The target was an Alcaligenaceae protein containing a transcription elongation factor GreA/GreB C-terminal domain.

Target sequence: MHAPLHERILTELDHARLAGLLTRLTARGYVEASHDAHDLLDTTPILPGRAVPPDIVTMRTRIRLRDDAGQERALRLVYPAEADAGHGDISVLSPLGLSLIGCRMGQTIQWQGPDRVVHRGTVAEILYQPEAAGDYGT

Starting minibinder sequence: RRRRRRRRKRRISELLKEILYSFFINYKASGQPPKSTKELKKIALKKFTAALREQLKDDDVDVEEEIEDSKELFDVYFAMTEAHFLL

Backbone model:
């Protein structure tokens, strides 16, 4: 299953950190979902954090995600070491996380859930974006 | 040789996936009070570390270096597996 094509934006810092992470993981035998992550990094426009629009889902942005049933949940994109599913801190390398990073508020995303069913959701709200709050080094 | 190292990395990756899946199955089945992500990660890491030492005890490798080199991969698979079982 290939995620839908979206016009995405990454900050310079998010791009650099993800690229470094993927390089280290590949050297250690990680191959799962890495094709999609590498494609994201190779094709996505990059902006300085100071220039990123406030409605873009960047690393450590907290969002409200609305599913097809209308249920909403608060999520925050984080790097894998910081993941905490019980508090809504979702690894950027998960299927959901990869579909969210760089997306704009109002966009519909798709991801394959643990039951292999494709789920759809909409980024209903940006609750906190570090760059909009002046934090460019989170 | 590169093939031997590549096979070892694949073995470690498969062991990690197996340990974490089994860990979360047993945790969910246990009926124990909920534990934090931090507590679960600490317990799972100990189980993985012990299993890795056992799997590599007859290999001609620095086992402690392999453990350190596997920590970032552990974080990735732990996060995926936790999400699978808890979300």
């Amino acid at each position: 299953m290939h995620a839908p094509l979206h016009e995405r934006i990454l900050t310079e810092l998010d791009h650099a950190r993800l690229a470094g992470l993927l390089t280290r993981l590949t050297a250690r035998g990680y191959v799962e979902a890495s094709h999609d992550a590498h494609d994201l990094l190779d094709t996505t426009p990059i902006l300085p954090g100071r220039a990123v629009p406030p409605d873009i889902v960047t690393m450590r942005t907290r969002i409200r995600l609305r599913d097809d049933a209308g249920q909403e949940r608060a999520l925050r994109l984080v790097y894998p070491a910081e993941a905490d599913a019980g508090h809504g801190d979702i690894s950027v390398l998960s299927p959901l996380g990869l579909s969210l990073i760089g997306c704009r508020m109002g966009q519909t995303i798709q991801w394959q859930g643990p039951d292999r069913v494709v789920h759809r959701g909409t980024v209903a709200e940006i609750l906190y974006q570090p760059e909009a709050a002046g934090d460019y080094g989170t | 040789r590169r093939r031997r190292r590549r096979r070892r990395k694949r073995r470690i990756s498969e062991l990690l996936k197996e340990i974490l899946y089994s860990f979360f199955i047993n945790y969910k089945a246990s009926g124990q009070p909920p534990k934090s992500t931090k507590e679960l990660k600490k317990i799972a890491l100990k189980k993985f570390t012990a299993a890795l030492r056992e799997q590599l005890k007859d290999d001609d490798v620095d086992v402690e270096e392999e453990i350190e080199d596997s920590k970032e991969l552990f974080d990735v698979y732990f996060a995926m597996t936790e999400a699978h079982f808890l979300l």

All structures and changes in binding described here were predicted by computation, and none was checked experimentally.

## Met80Leu and Glu82Trp

The first variant combined Met80Leu and Glu82Trp in binder helix 3 and was strongly disfavored by the calculation. Met80 had grazed target Tyr30 and Leu93, while Glu82 lay against target Ala85. The variant could not be placed reliably on the target, leaving the cause unclear, and the starting design remained the current lead.

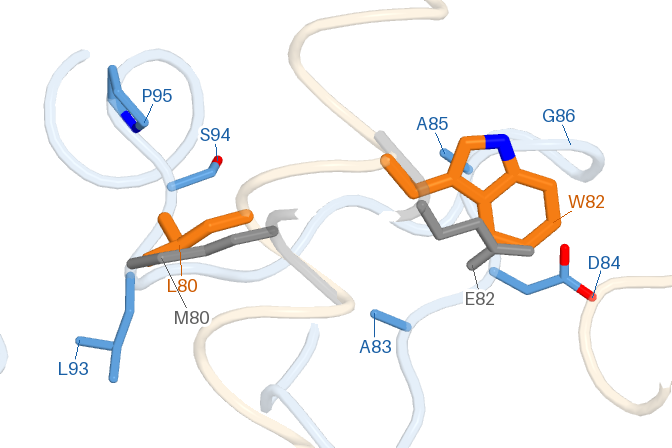
Met80Leu and Glu82Trp near target Asp84, Ala85 and Leu93, with old side chains gray, new ones orange and target residues blue. Throughout, dashed lines are the polar contacts of just the one model drawn; only those that persist from model to model count as bonds in the text.

## Tyr77Leu

Tyr77Leu, also in helix 3, was predicted to weaken binding. The tyrosine had rested against target Tyr30 and Glu32, whereas leucine made no lasting contact, perhaps for lack of reach. Binder Val76 also lost target Tyr30.

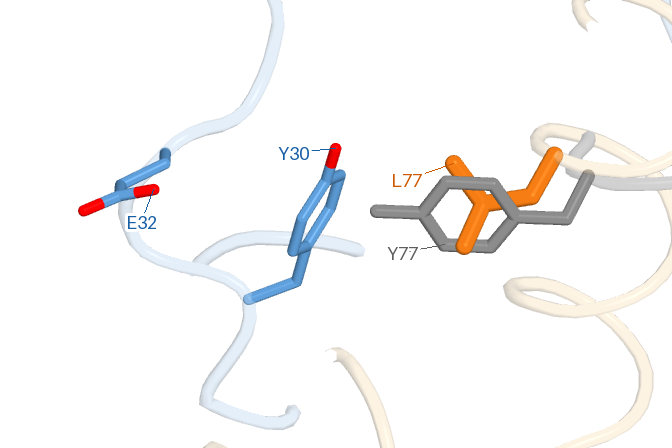
Tyr77Leu beside target Tyr30 and Glu32.

## Leu73Gly

With Leu73Gly, the modelled interface deteriorated sharply. Leucine had leaned on target Tyr30, and no reliable bound arrangement emerged without it. Glycine probably both removed hydrophobic contact and loosened helix 3.

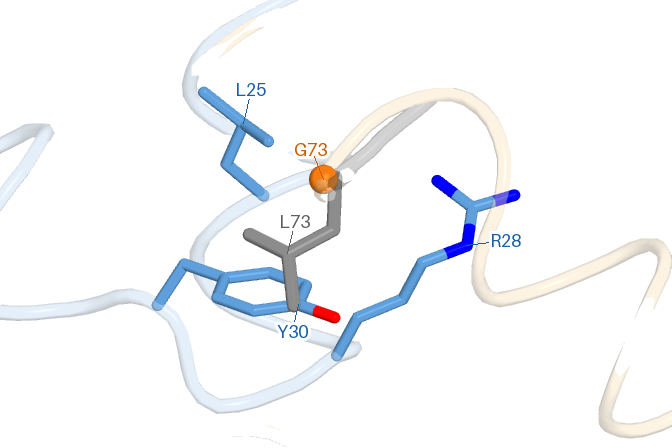
Leu73Gly with target Leu25, Arg28 and Tyr30.

## Lys41Ala

In helix 2, Lys41Ala was predicted to diminish binding. Lysine had donated a hydrogen bond to the backbone of target Ala81, which a methyl side chain cannot do. New bonds from helix 1 to the backbone of target Arg28 apparently did not compensate.

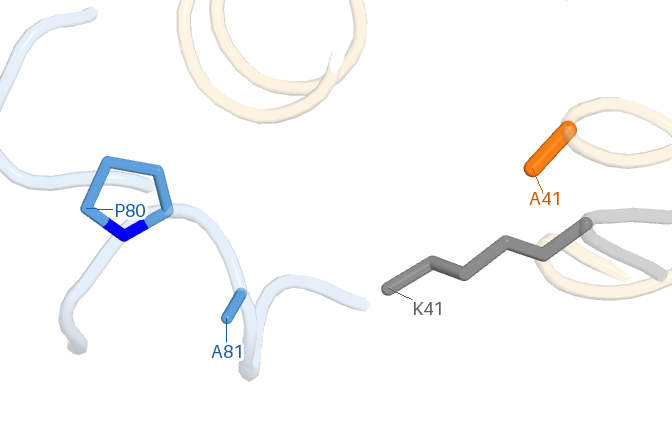
Lys41Ala near target Pro80 and Ala81.

## Glu82Tyr

The calculation disfavored Glu82Tyr. Tyrosine kept the contact with target Ala85 and removed a negative charge near target Asp84, which might have been expected to help. However, the salt bridge from binder Lys17 to target Glu32 disappeared, suggesting a cost elsewhere in the interface.

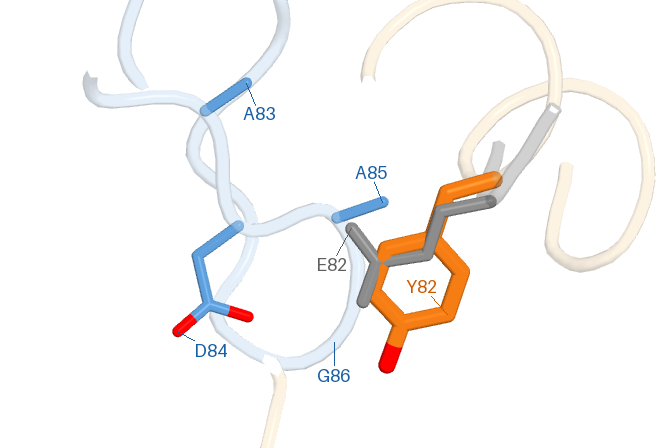
Glu82Tyr beside target Asp84 and Ala85.

## Lys9Leu

Lys9Leu, in helix 1, was predicted to strengthen binding and gave the new current lead. Both side chains lay against target Arg28, but that arginine now also formed a salt bridge with binder Glu66 and a hydrogen bond with binder Ser70. In this background, removing a neighboring positive charge may have helped it settle between these partners.

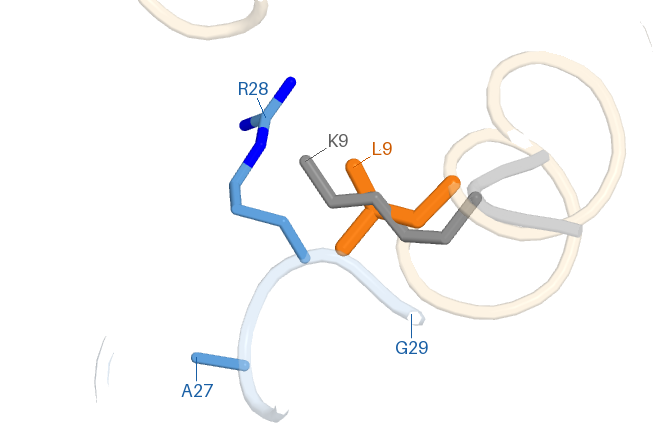
Lys9Leu with target Ala27, Arg28 and Gly29.

## Asp69Tyr and Tyr77Asn

Together, Asp69Tyr and Tyr77Asn in helix 3 were predicted to weaken binding greatly. Binder position 69 exchanged a hydrogen bond from its backbone to target Arg28 for simple packing. Asn77 lost the tyrosine's contact with target Tyr30 and its hydrogen bond to target Glu32. Either change could have been responsible.

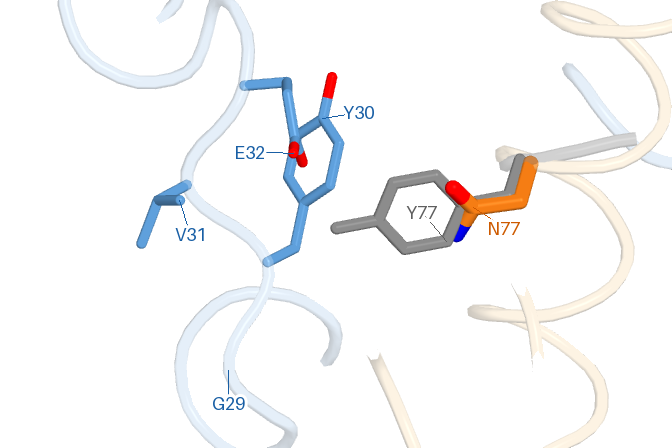
Tyr77Asn near target Tyr30 and Glu32.

## Ala83Glu

The modelled interface improved with Ala83Glu in helix 3, and the substitution was carried forward. Alanine had made no persistent contact. Glutamate reached target Ile90 and formed hydrogen bonds with target Ser94 and the backbone of target Ser91, so its length and carboxylate appeared to suit this partly polar patch.

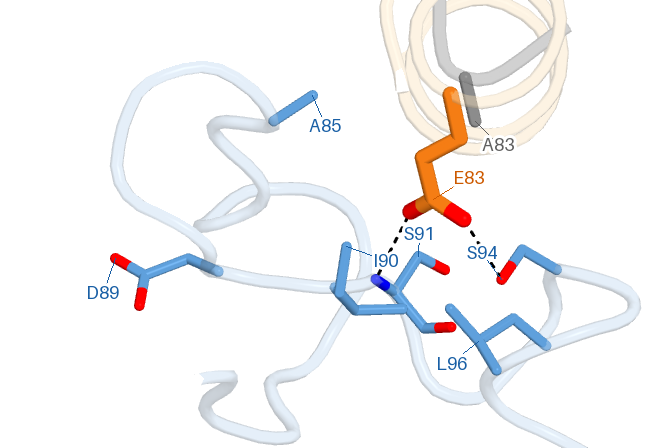
Ala83Glu with target Ile90, Ser91 and Ser94.

## Ala79Thr

Ala79Thr, one helical turn earlier, was strongly disfavored by the calculation. Alanine had only brushed target Pro80, Ala83 and Ser91. Threonine pressed against target Ala83, while binder Lys41 and Glu82 lost their hydrogen bonds to the target backbone. The branched side chain was probably too bulky for this close approach.

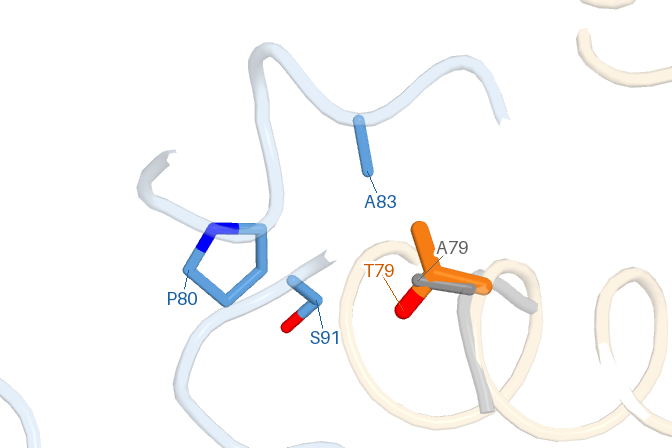
Ala79Thr among target Pro80, Ala83 and Ser91.

## Arg5Trp

Predicted binding was essentially unchanged by Arg5Trp in helix 1, which was not retained. It removed a positive charge near target Arg28, but the indole merely skimmed target Ala27 and seemed to add little.

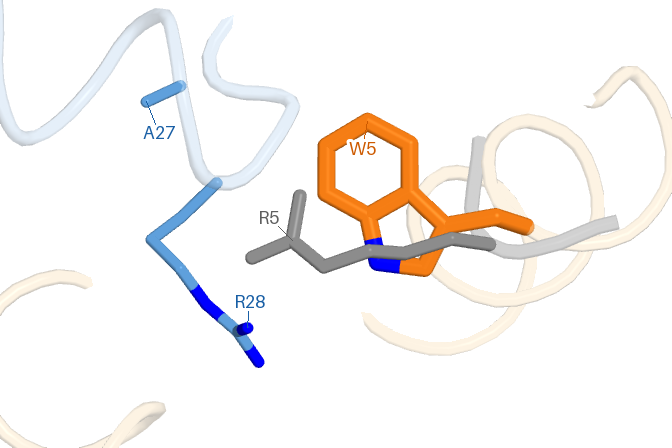
Arg5Trp near target Ala27 and Arg28.

## Glu82Asp and Glu83Asn

Pairing Glu82Asp with Glu83Asn was predicted to diminish binding severely. The glutamates had formed hydrogen bonds with target Ala85, Ser91 and Ser94, whereas their shorter replacements made only glancing contacts. Lost reach was a plausible cause, although the effects were not separated.

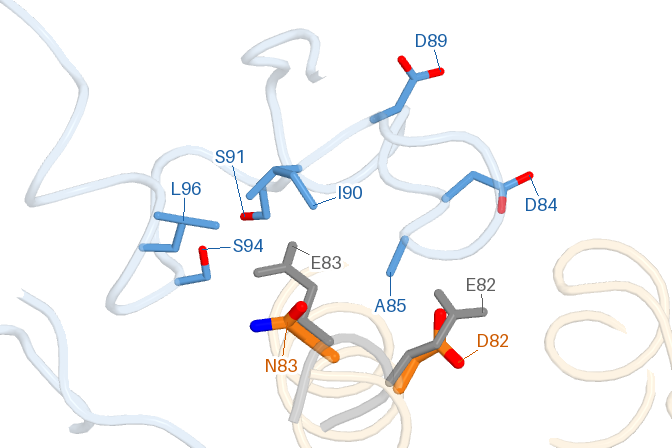
Glu82Asp and Glu83Asn with target Ala85, Ile90, Ser91 and Ser94.

## Ala79Gly and Leu87Ser

The modelled interface deteriorated markedly with Ala79Gly and Leu87Ser. The binder's terminal leucine had nestled against target Arg73 and Ile90, and serine held neither. Gly79 still grazed target Ala83, but binder Glu82 and Glu83 lost bonds to the target backbone. Reduced hydrophobic contact and a more flexible helix may both have contributed.

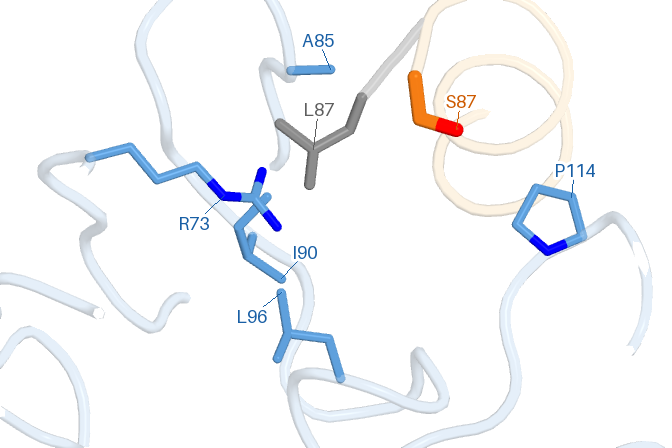
Leu87Ser near target Arg73 and Ile90.

## Leu9Lys and Met80Ala

Leu9Lys combined with Met80Ala was predicted to boost binding, and this variant became the current lead. Where leucine had contacted only target Arg28, the restored lysine bonded to that residue's backbone and extended along target Gly29 and Tyr30. Binder Ala80 sat against target Ser94, whereas methionine had most recently met target Glu32.

The smaller side chain may have let the binder settle differently, which could explain why lysine was now acceptable despite the earlier preference for leucine. Neither substitution was tested alone in this background.

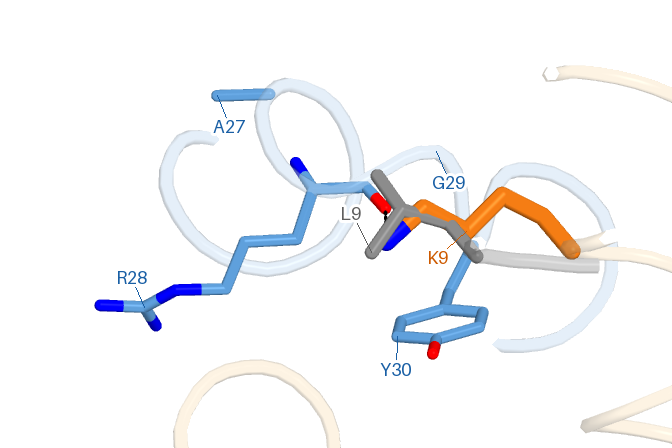
Leu9Lys alongside target Arg28, Gly29 and Tyr30.

## Ile12Val and Leu73Phe

The calculation disfavored Ile12Val in helix 1 together with Leu73Phe in helix 3. Both positions kept contact with target Tyr30, and phenylalanine additionally reached target Leu25 and Ala33. The contacts did not explain the decline.

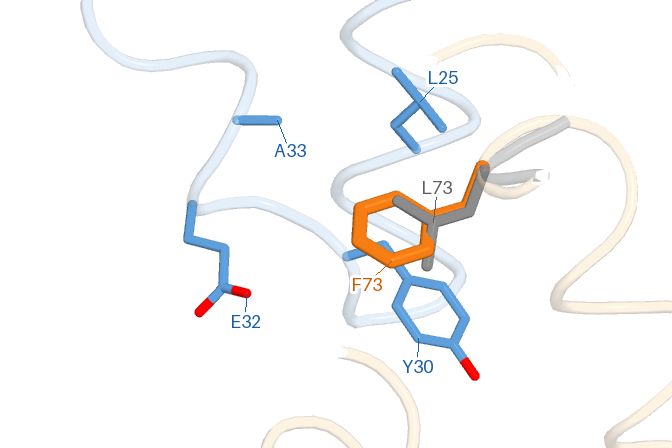
Leu73Phe with target Leu25, Tyr30 and Ala33.

## Tyr77Asn

On its own, Tyr77Asn left predicted binding about the same and was not adopted. Asparagine gave up the tyrosine's contact with target Ala33. In the current lead the ring no longer rested on target Tyr30 and Glu32, which may be why replacing it mattered less than before.

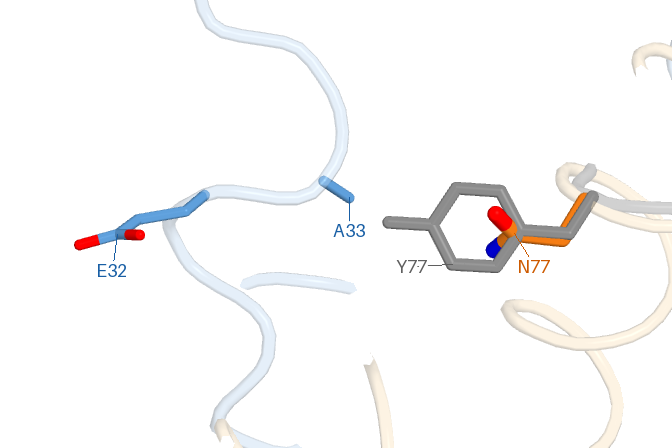
Tyr77Asn beside target Glu32 and Ala33.

## Glu14Lys and Leu87Trp

The calculation was neutral toward Glu14Lys with Leu87Trp, so the current lead stood. Lysine removed a negative charge in helix 1 near target Glu32 without forming a stable contact. Tryptophan kept leucine's contacts with target Arg73, Leu75 and Ile90 and added target Leu65, Ala85, Leu96 and Trp111, yet the pair brought no net predicted gain.

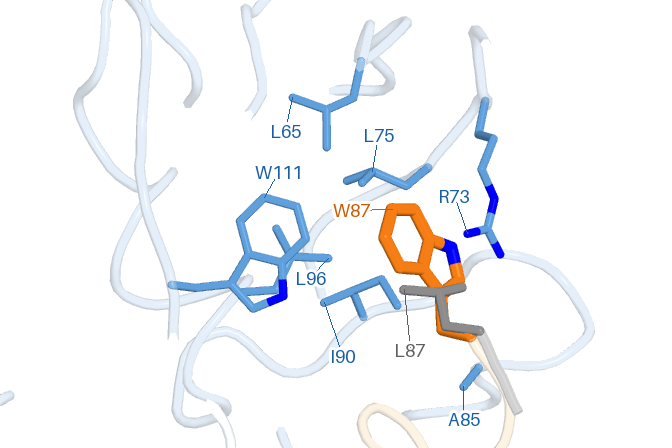
Leu87Trp among target Leu65, Arg73, Leu75, Ile90, Leu96 and Trp111.

## Tyr77Trp and Glu83Asp

Tyr77Trp with Glu83Asp was predicted to weaken binding. Tryptophan, like tyrosine, touched target Ala33. Aspartate retained target Ile90 and Ser94 but lost the bond to the backbone of target Ser91. This again suggested a need for length at binder position 83, although a cost from tryptophan could not be excluded.

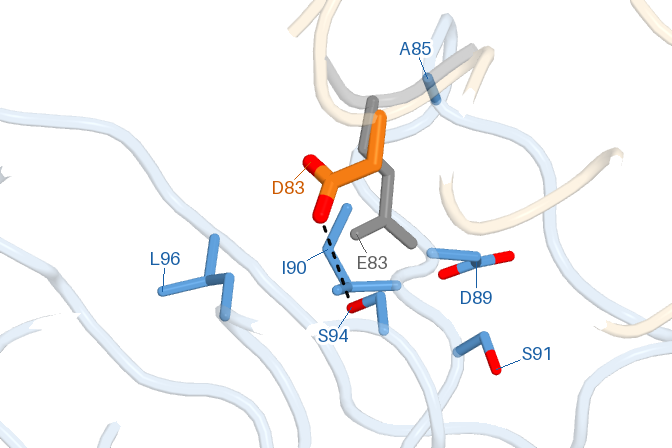
Glu83Asp with target Ile90, Ser91 and Ser94.

## The resulting design

The best design overall was the variant produced by Leu9Lys and Met80Ala, which the calculation strongly favored over the start. Because position 9 had reverted, it differed from the starting sequence only by Met80Ala and Ala83Glu.

Final sequence: RRRRRRRRKRRISELLKEILYSFFINYKASGQPPKSTKELKKIALKKFTAALREQLKDDDVDVEEEIEDSKELFDVYFAATEEHFLL

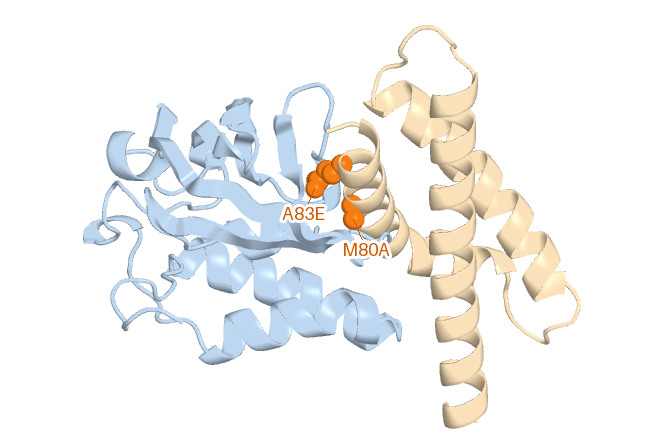
The final complex, with the target pale blue, the binder pale orange and the Met80Ala and Ala83Glu side chains as orange spheres.

The predictions favored an interface carried mainly by binder helix 3, with leucine at position 73 against target Tyr30, a compact alanine at 79, and glutamates at 82 and 83 long enough to reach the backbone of target Ala85 and Ser91. Alanine at 80 was favored in combination with lysine at 9. Support came from binder Lys41, bonded to target Ala81, and a hydrophobic residue at 87 against target Arg73, Leu75 and Ile90. Binder Asp69 and Glu72 complemented the charge of target Arg28, though neither was varied alone.

The predictions argued against glycine at 73, threonine at 79, an aromatic ring at 82 and loss of the hydrogen bond donor at 41. Variants that shortened Glu83 or placed serine at 87 were also disfavored, and those with larger aromatic side chains brought no predicted gain even when they touched more of the target.